The target is redox-active disulfide protein 2 from a Heimdallarchaeota archaeon.

Target sequence: MIKEIEVFGPGCAKCKALKKSAEEAVEKLGWTHVKILYNTDMADVIQRGISATPALAVDGKVVLSGRYLPVNKLVALLQESE

Starting minibinder: SERRRNAAFALFTEWFLTHMAPKMSDEIRREFYRLYRAIMRNGGRVTREQWQAIIEFAKKAQAEA

Backbone model:
């Protein structure tokens, strides 16, 4: 069971859009237990070896990097990660 | 791994030049370029020691922003 989704980036427009898509996707899935984190600490992002932002991790595993996904595609991605 | 360090260096460079450099002191900008040039002299290969220096520099830049 997924417990955590983390969105990474310096706070650009695409980063905020991905965060909003993640919030909406979790709502559509009815996953009231999932915590959504927004990590703008670029030293941490770099230390993790992330090569492009925005990025998204599911339970610590990066599954999306360097692009935004709209809600419906993100729902599909999250269900595949389950 | 070296591959991950090299890729993260590209993100670091873009981030610093786009988001941080305009609001940093000349001293911080010069420190960035010293790191950048050292890595580029090594063919863009980021050693483990340079990797740690990048992380510490990123922390320093964010703290002073």
């Amino acid at each position: 069971m997924i417990k955590e989704i983390e969105v990474f980036g310096p706070g650009c427009a695409k980063c905020k859009a991905l965060k909003k898509s993640a919030e909406e996707a979790v709502e559509k899935l009815g996953w009231t237990h999932v915590k959504i984190l927004y990590n703008t600490d670029m030293a941490d992002v770099i230390q993790r070896g992330i090569s492009a932002t925005p990025a998204l991790a599911v339970d610590g595993k990066v599954v999306l990097s360097g692009r935004y996904l709209p809600v419906n595609k993100l729902v599909a991605l999250l269900q595949e990660s389950e | 791994s070296e591959r991950r360090r090299n890729a993260a260096f590209a993100l670091f460079t873009e981030w610093f030049l786009t988001h941080m450099a305009p609001k940093m002191s000349d001293e911080i900008r010069r420190e960035f370029y010293r790191l950048y040039r050292a890595i580029m002299r090594n063919g863009g290969r980021v050693t483990r020691e340079q990797w740690q220096a990048i992380i510490e520099f990123a922390k320093k830049a964010q703290a002073e922003a």

All structures, and all judgments of whether binding rises, falls or holds, are computed rather than measured.

The binder's Arg4, in helix 1, hydrogen-bonds to the backbone of target Arg48, while Ile55 and Ala58, in helix 3, rest on target Gln47 and Ala43. Does R4E/I55R/A58V do anything to predicted binding?

Result: Yes, it weakens it greatly. No reliable complex emerges to show which swap is responsible. The starting design remains the baseline.

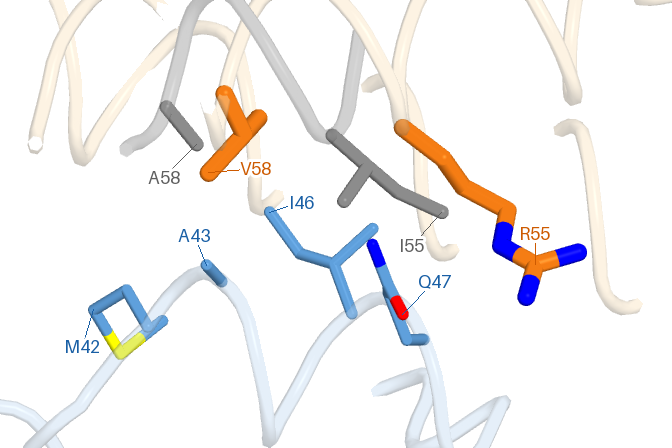
I55R/A58V near target Met42, Ala43, Ile46 and Gln47, with old side chains gray, new ones orange and target residues blue. Only one of the repeated predictions is pictured each time, with dashes for its possible hydrogen bonds; the text counts only contacts that most of the models share.

At the same binder positions, does R4E/I55A/A58F raise, lower or preserve predicted binding?

Result: It lowers it sharply, again with no dependable pose. Both designs reverse the charge of Arg4 and remove Ile55, so either may matter.

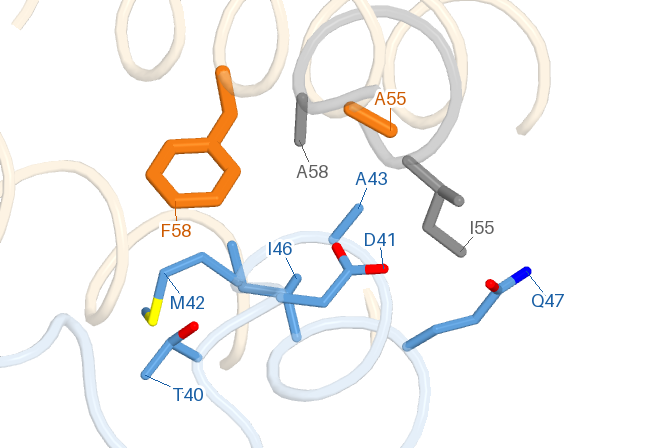
A58F/I55A beside target Thr40 to Ala43, Ile46 and Gln47.

Further along binder helix 1, Ala7 grazes target Ser51, and Leu11 nestles against target Met42 and the loop from Ile50 to Thr53. What is the predicted effect of R4D/A7G/L11S?

Result: Strongly negative, and the binder's placement becomes uncertain. Serine probably cannot fill leucine's hydrophobic seat, though glycine may also loosen the helix, and Arg4 is gone too.

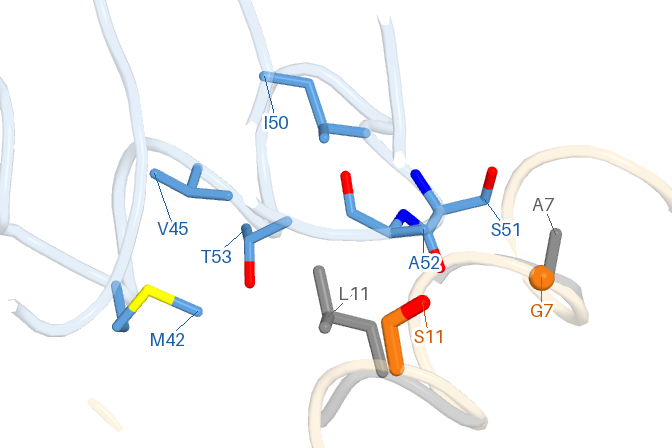
L11S/A7G laid onto the earlier design's pose, with target Met42, Val45 and Ile50 to Thr53.

In binder helix 3, Trp51 lies against target Ile46 and Gln47. Binder Gln62 touches target Met42 and hydrogen-bonds to its backbone and to Asp41. Is W51Y/Q62E predicted to bind worse than the baseline?

Result: No, it is about equivalent, and is not kept. Tyr51 makes only light contact. Glu62 sits near the like charge of target Asp41 but hydrogen-bonds to the backbone of Met42 and Ala43, which may offset the repulsion.

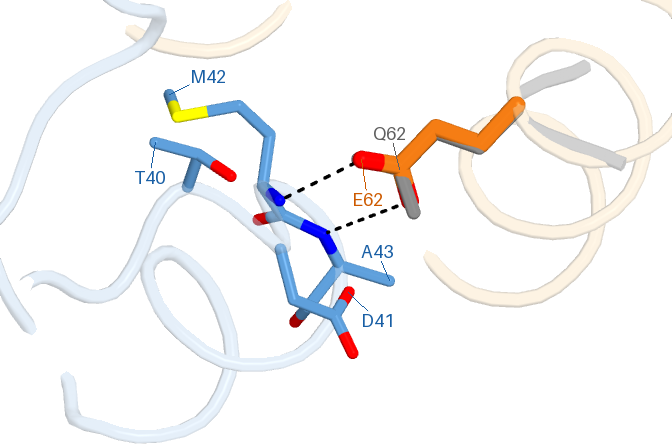
Q62E with target Thr40, Asp41, Met42 and Ala43.

The binder's small Ala58 touches only target Ala43. What happens to predicted affinity with A58I?

Result: It rises, and this becomes the baseline. Ile58 reaches target Met42 and Ile46 as well, probably filling hydrophobic space that alanine left empty. Binder Ala8 and Leu11 also gain contact with Ile46, and Trp15 with target Pro10, while Arg4 loses its hydrogen bond and Phe12 and Trp51 lose some packing. Valine and phenylalanine at 58 came with other swaps, so their own merits are unknown.

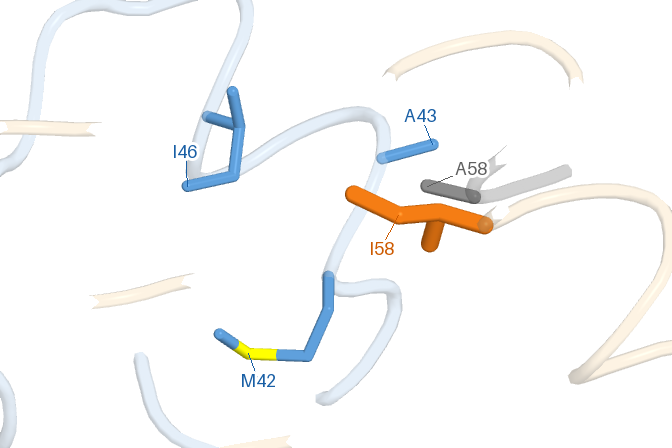
A58I against target Met42, Ala43 and Ile46.

Binder Ala7 still brushes target Ser51, and Leu11 now contacts target Met42, Ile46 and Ser51 to Thr53. Does A7H/L11T change predicted binding at all?

Result: Yes, it weakens it considerably. His7 finds no steady partner. Thr11 keeps Ile46 and hydrogen-bonds to the Ser51 backbone, but leaves Met42, Ala52 and Thr53. A polar bond seems a poor trade for that packing, although His7 may share the blame.

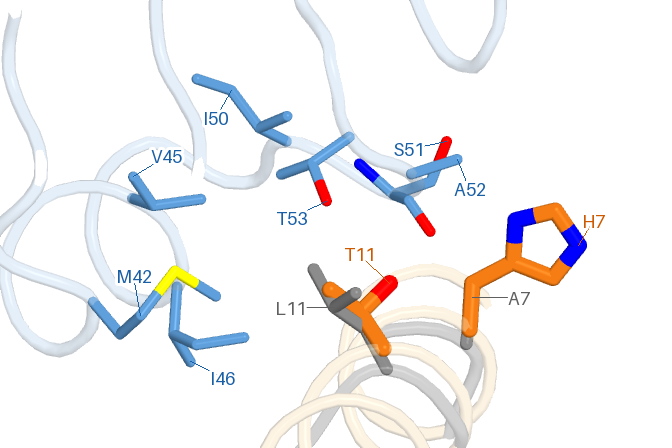
L11T/A7H among target Met42, Val45, Ile46 and Ile50 to Thr53.

Next to the binder's well-packed Leu11, Phe12 only skims target Ile46. Does L11T/F12L raise, lower or preserve predicted binding?

Result: It lowers it steeply, leaving no trustworthy pose. Threonine recurs here with a different companion, which strengthens the suspicion that position 11 needs a larger hydrophobic side chain.

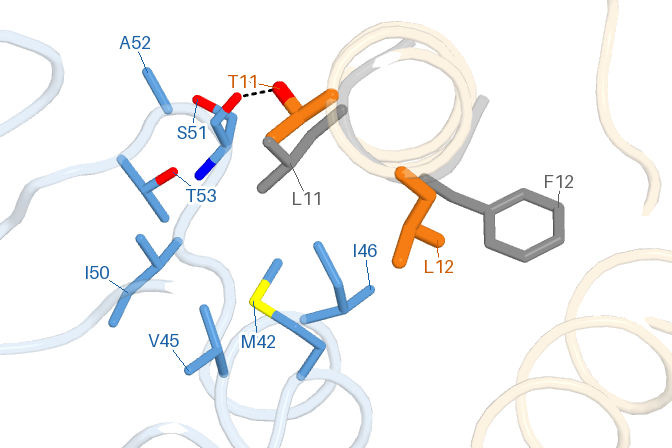
L11T/F12L with target Met42, Val45, Ile46 and Ile50 to Thr53.

Binder Lys59, in helix 3, leans on target Ala43, Gln62 bonds to target Asp41 and the Met42 backbone, and Phe12 lightly touches Ile46. What effect is F12M/K59E/Q62L expected to have?

Result: Very negative, with no convincing complex. Leucine cannot make glutamine's hydrogen bonds, and Glu59 may add unwelcome negative charge near target Asp41, but the swaps cannot be separated.

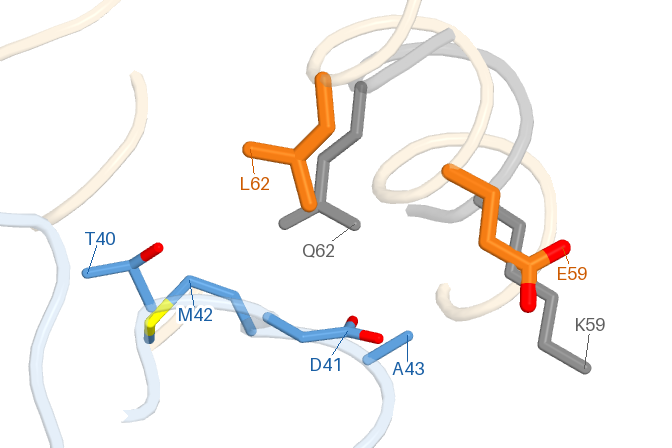
Q62L/K59E near target Thr40, Asp41, Met42 and Ala43.

The binder's Val46 sits in a loop without lasting target contact, and its Trp51 presses on the target's Ile46. Is V46A/W51H predicted to bind worse than the baseline?

Result: No, it binds better in the prediction, and both swaps are carried forward. Ala46 stays clear of the target, and His51 just grazes Ile46. Binder Arg4 gains contact with target Gly49, while Leu11 loses target Ala52 and Ile58 loses Ile46. These contacts do not explain the improvement.

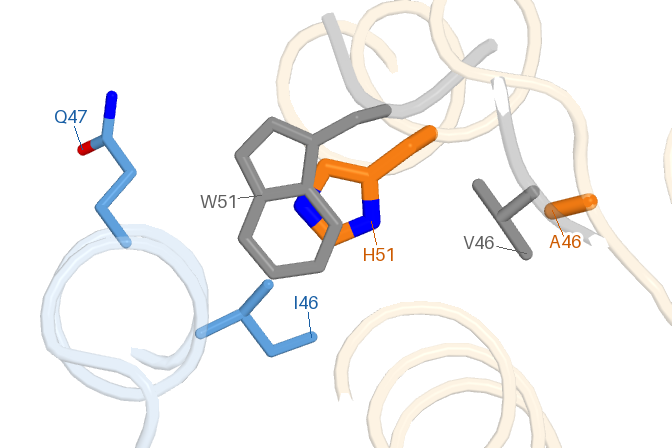
W51H/V46A, shown with target Ile46 and Gln47.

Binder Leu11 now rests on target Met42 and Ser51, His19 in the same helix touches target Pro10, and Gln62 retains its bonds to Asp41 and Met42. What happens to predicted affinity with L11M/H19W/Q62R?

Result: It falls. Yet Met11 adds target Val45, Ile46 and Ala52, Trp19 adds Gly11 and Cys12, and Arg62 forms a salt bridge with Asp41 and a hydrogen bond to the Thr40 backbone. The bond to the Met42 backbone disappears, as does binder Trp15's contact with Pro10, and those losses may outweigh the gains.

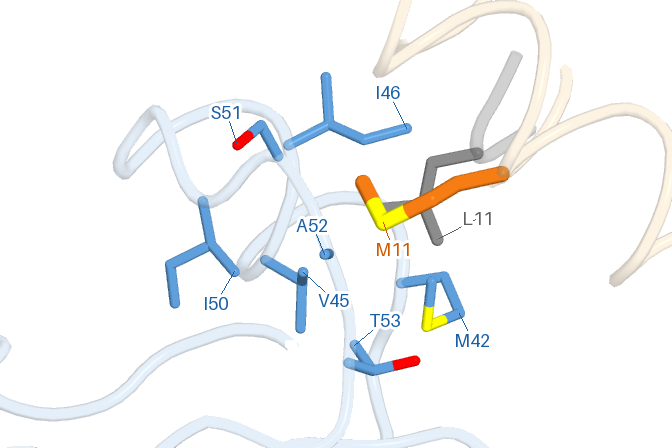
L11M beside target Met42, Val45, Ile46 and Ile50 to Thr53.

Binder Phe12 and, in helix 3, Ile54 both lie at the fringe of target Ile46, while Ile55 meets target Gln47. Does F12R/I54Q/I55F do anything to predicted binding?

Result: Yes, it weakens it severely, and no pose can be relied on. Charged and polar groups may suit neither the surroundings of Ile46 nor the binder's own core, and Phe55 could be too bulky.

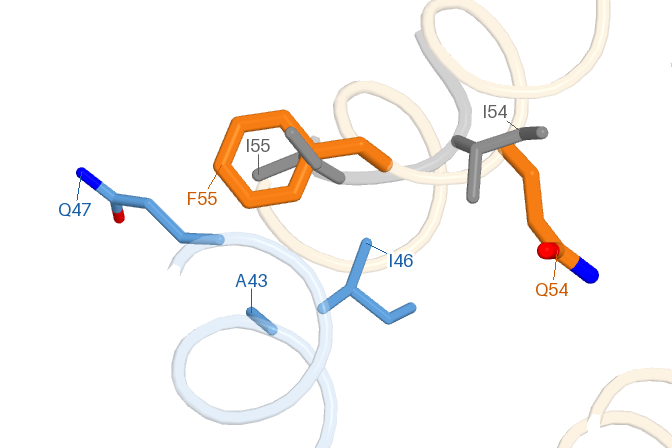
I55F/I54Q near target Ala43, Ile46 and Gln47.

Tyr36, in binder helix 2, has no persistent contact with the target. Does Y36K raise, lower or preserve predicted binding?

Result: It roughly preserves it, and the baseline stands. Lys36 makes no steady contact either, which probably explains why the change matters so little.

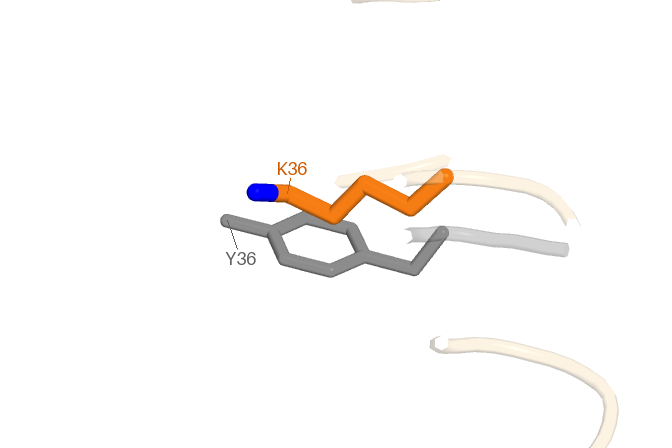
Y36K, with no target residue close enough to draw.

The binder's His19 touches Pro10 in a target loop. What is the predicted effect of H19Y?

Result: Neutral, so His19 stays. Tyrosine keeps Pro10 and reaches target Cys12, while binder Arg4 slips off Gly49. Extra contact with this loop seems to earn little.

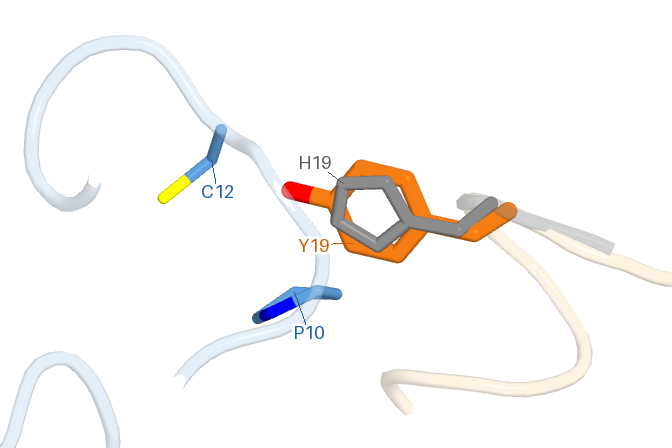
H19Y against target Pro10 and Cys12.

Binder Arg4 lies against target Gly49, and Gln62 hydrogen-bonds to target Asp41 and the Met42 backbone. Is R4A/Q62K expected to bind worse than the baseline?

Result: Yes, much worse. Ala4 loses steady contact, and Lys62 trades glutamine's bonds for a salt bridge with Asp41. As with arginine, pairing the charges may not make up for leaving Met42, though losing Arg4 could contribute.

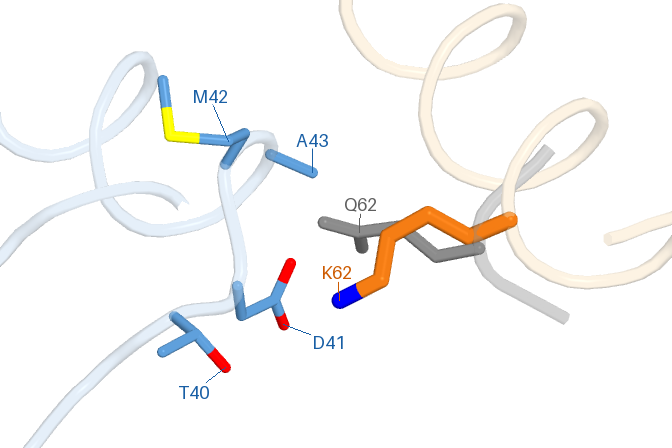
Q62K beside target Thr40, Asp41, Met42 and Ala43.

What happens to predicted affinity when Q62L alone replaces the binder's hydrogen-bonding glutamine?

Result: It drops a long way. Leu62 touches target Asp41 but cannot hydrogen-bond to it or to Met42. The backbone bond looks especially important: glutamate kept it in a design that held level, whereas arginine, lysine and leucine lost it in designs that declined.

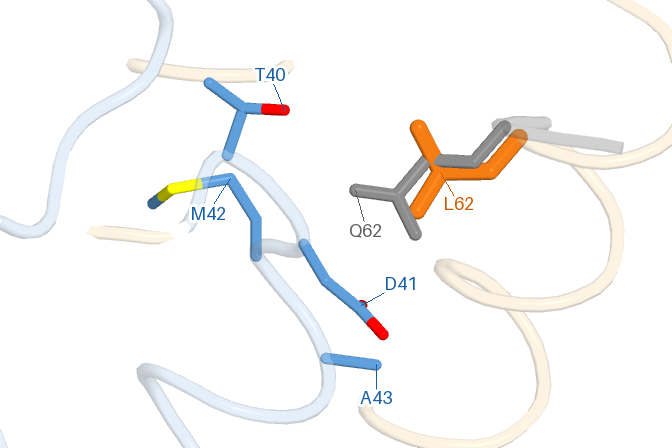
Q62L with target Thr40, Asp41, Met42 and Ala43.

Glu14 and Thr18, in binder helix 1, have no steady target partners, and His51 only brushes target Ile46. Does E14K/T18E/H51Y alter predicted binding?

Result: Yes, it strengthens it, and the baseline takes all three swaps. Tyr51 settles against Ile46, while Lys14 and Glu18 remain off the interface. A helical turn apart, they might steady the helix by attracting each other. Tyrosine's packing may help too, but it brought no net gain earlier alongside Q62E, so no single swap can be credited.

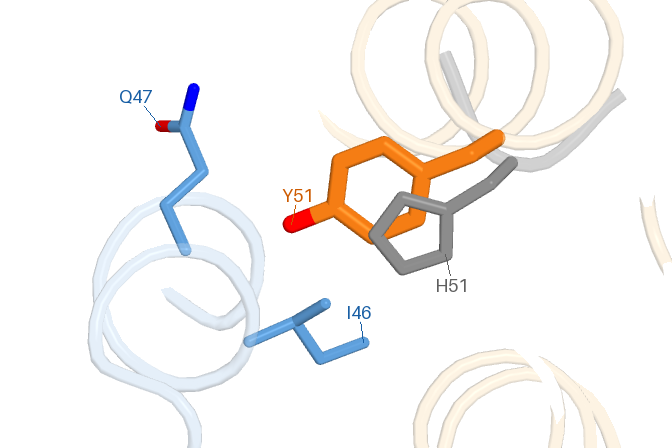
H51Y beside target Ile46 and Gln47.

This is the best design overall, carrying E14K/T18E/V46A/W51Y/A58I. It is predicted to bind far better than the start, with a confidently modelled interface.

Final sequence: SERRRNAAFALFTKWFLEHMAPKMSDEIRREFYRLYRAIMRNGGRATREQYQAIIEFIKKAQAEA

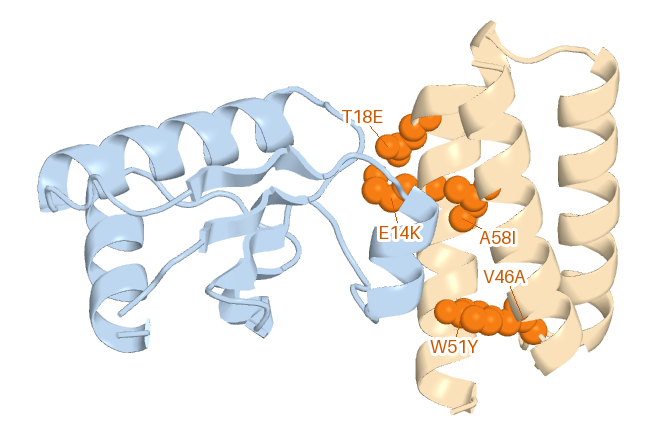
The whole final complex, with the target pale blue, the binder pale orange and side chains that differ from the start as orange spheres.

The predictions favor hydrophobic cover for the target's Met42, Ala43 and Ile46. On the binder, that means leucine at 11, tryptophan at 15 and isoleucine at 55 and 58, with Ile58 the only gain traced to a single swap. Tyrosine suits position 51 beside target Ile46, though other rings also serve, and histidine or tyrosine at 19 can meet target Pro10.

Around this patch, they favor binder Gln62, hydrogen-bonding to target Asp41 and the Met42 backbone. They also support keeping Lys59 on target Ala43 and Arg4, which ends up bonded to the backbone of target Gln47, although neither was changed alone.

The clearest thing to avoid is leucine at binder position 62. Designs with positive charge there, small polar residues at 11, or replacements for Arg4, Phe12 or Ile55 also fare poorly in the predictions, though always with other swaps present.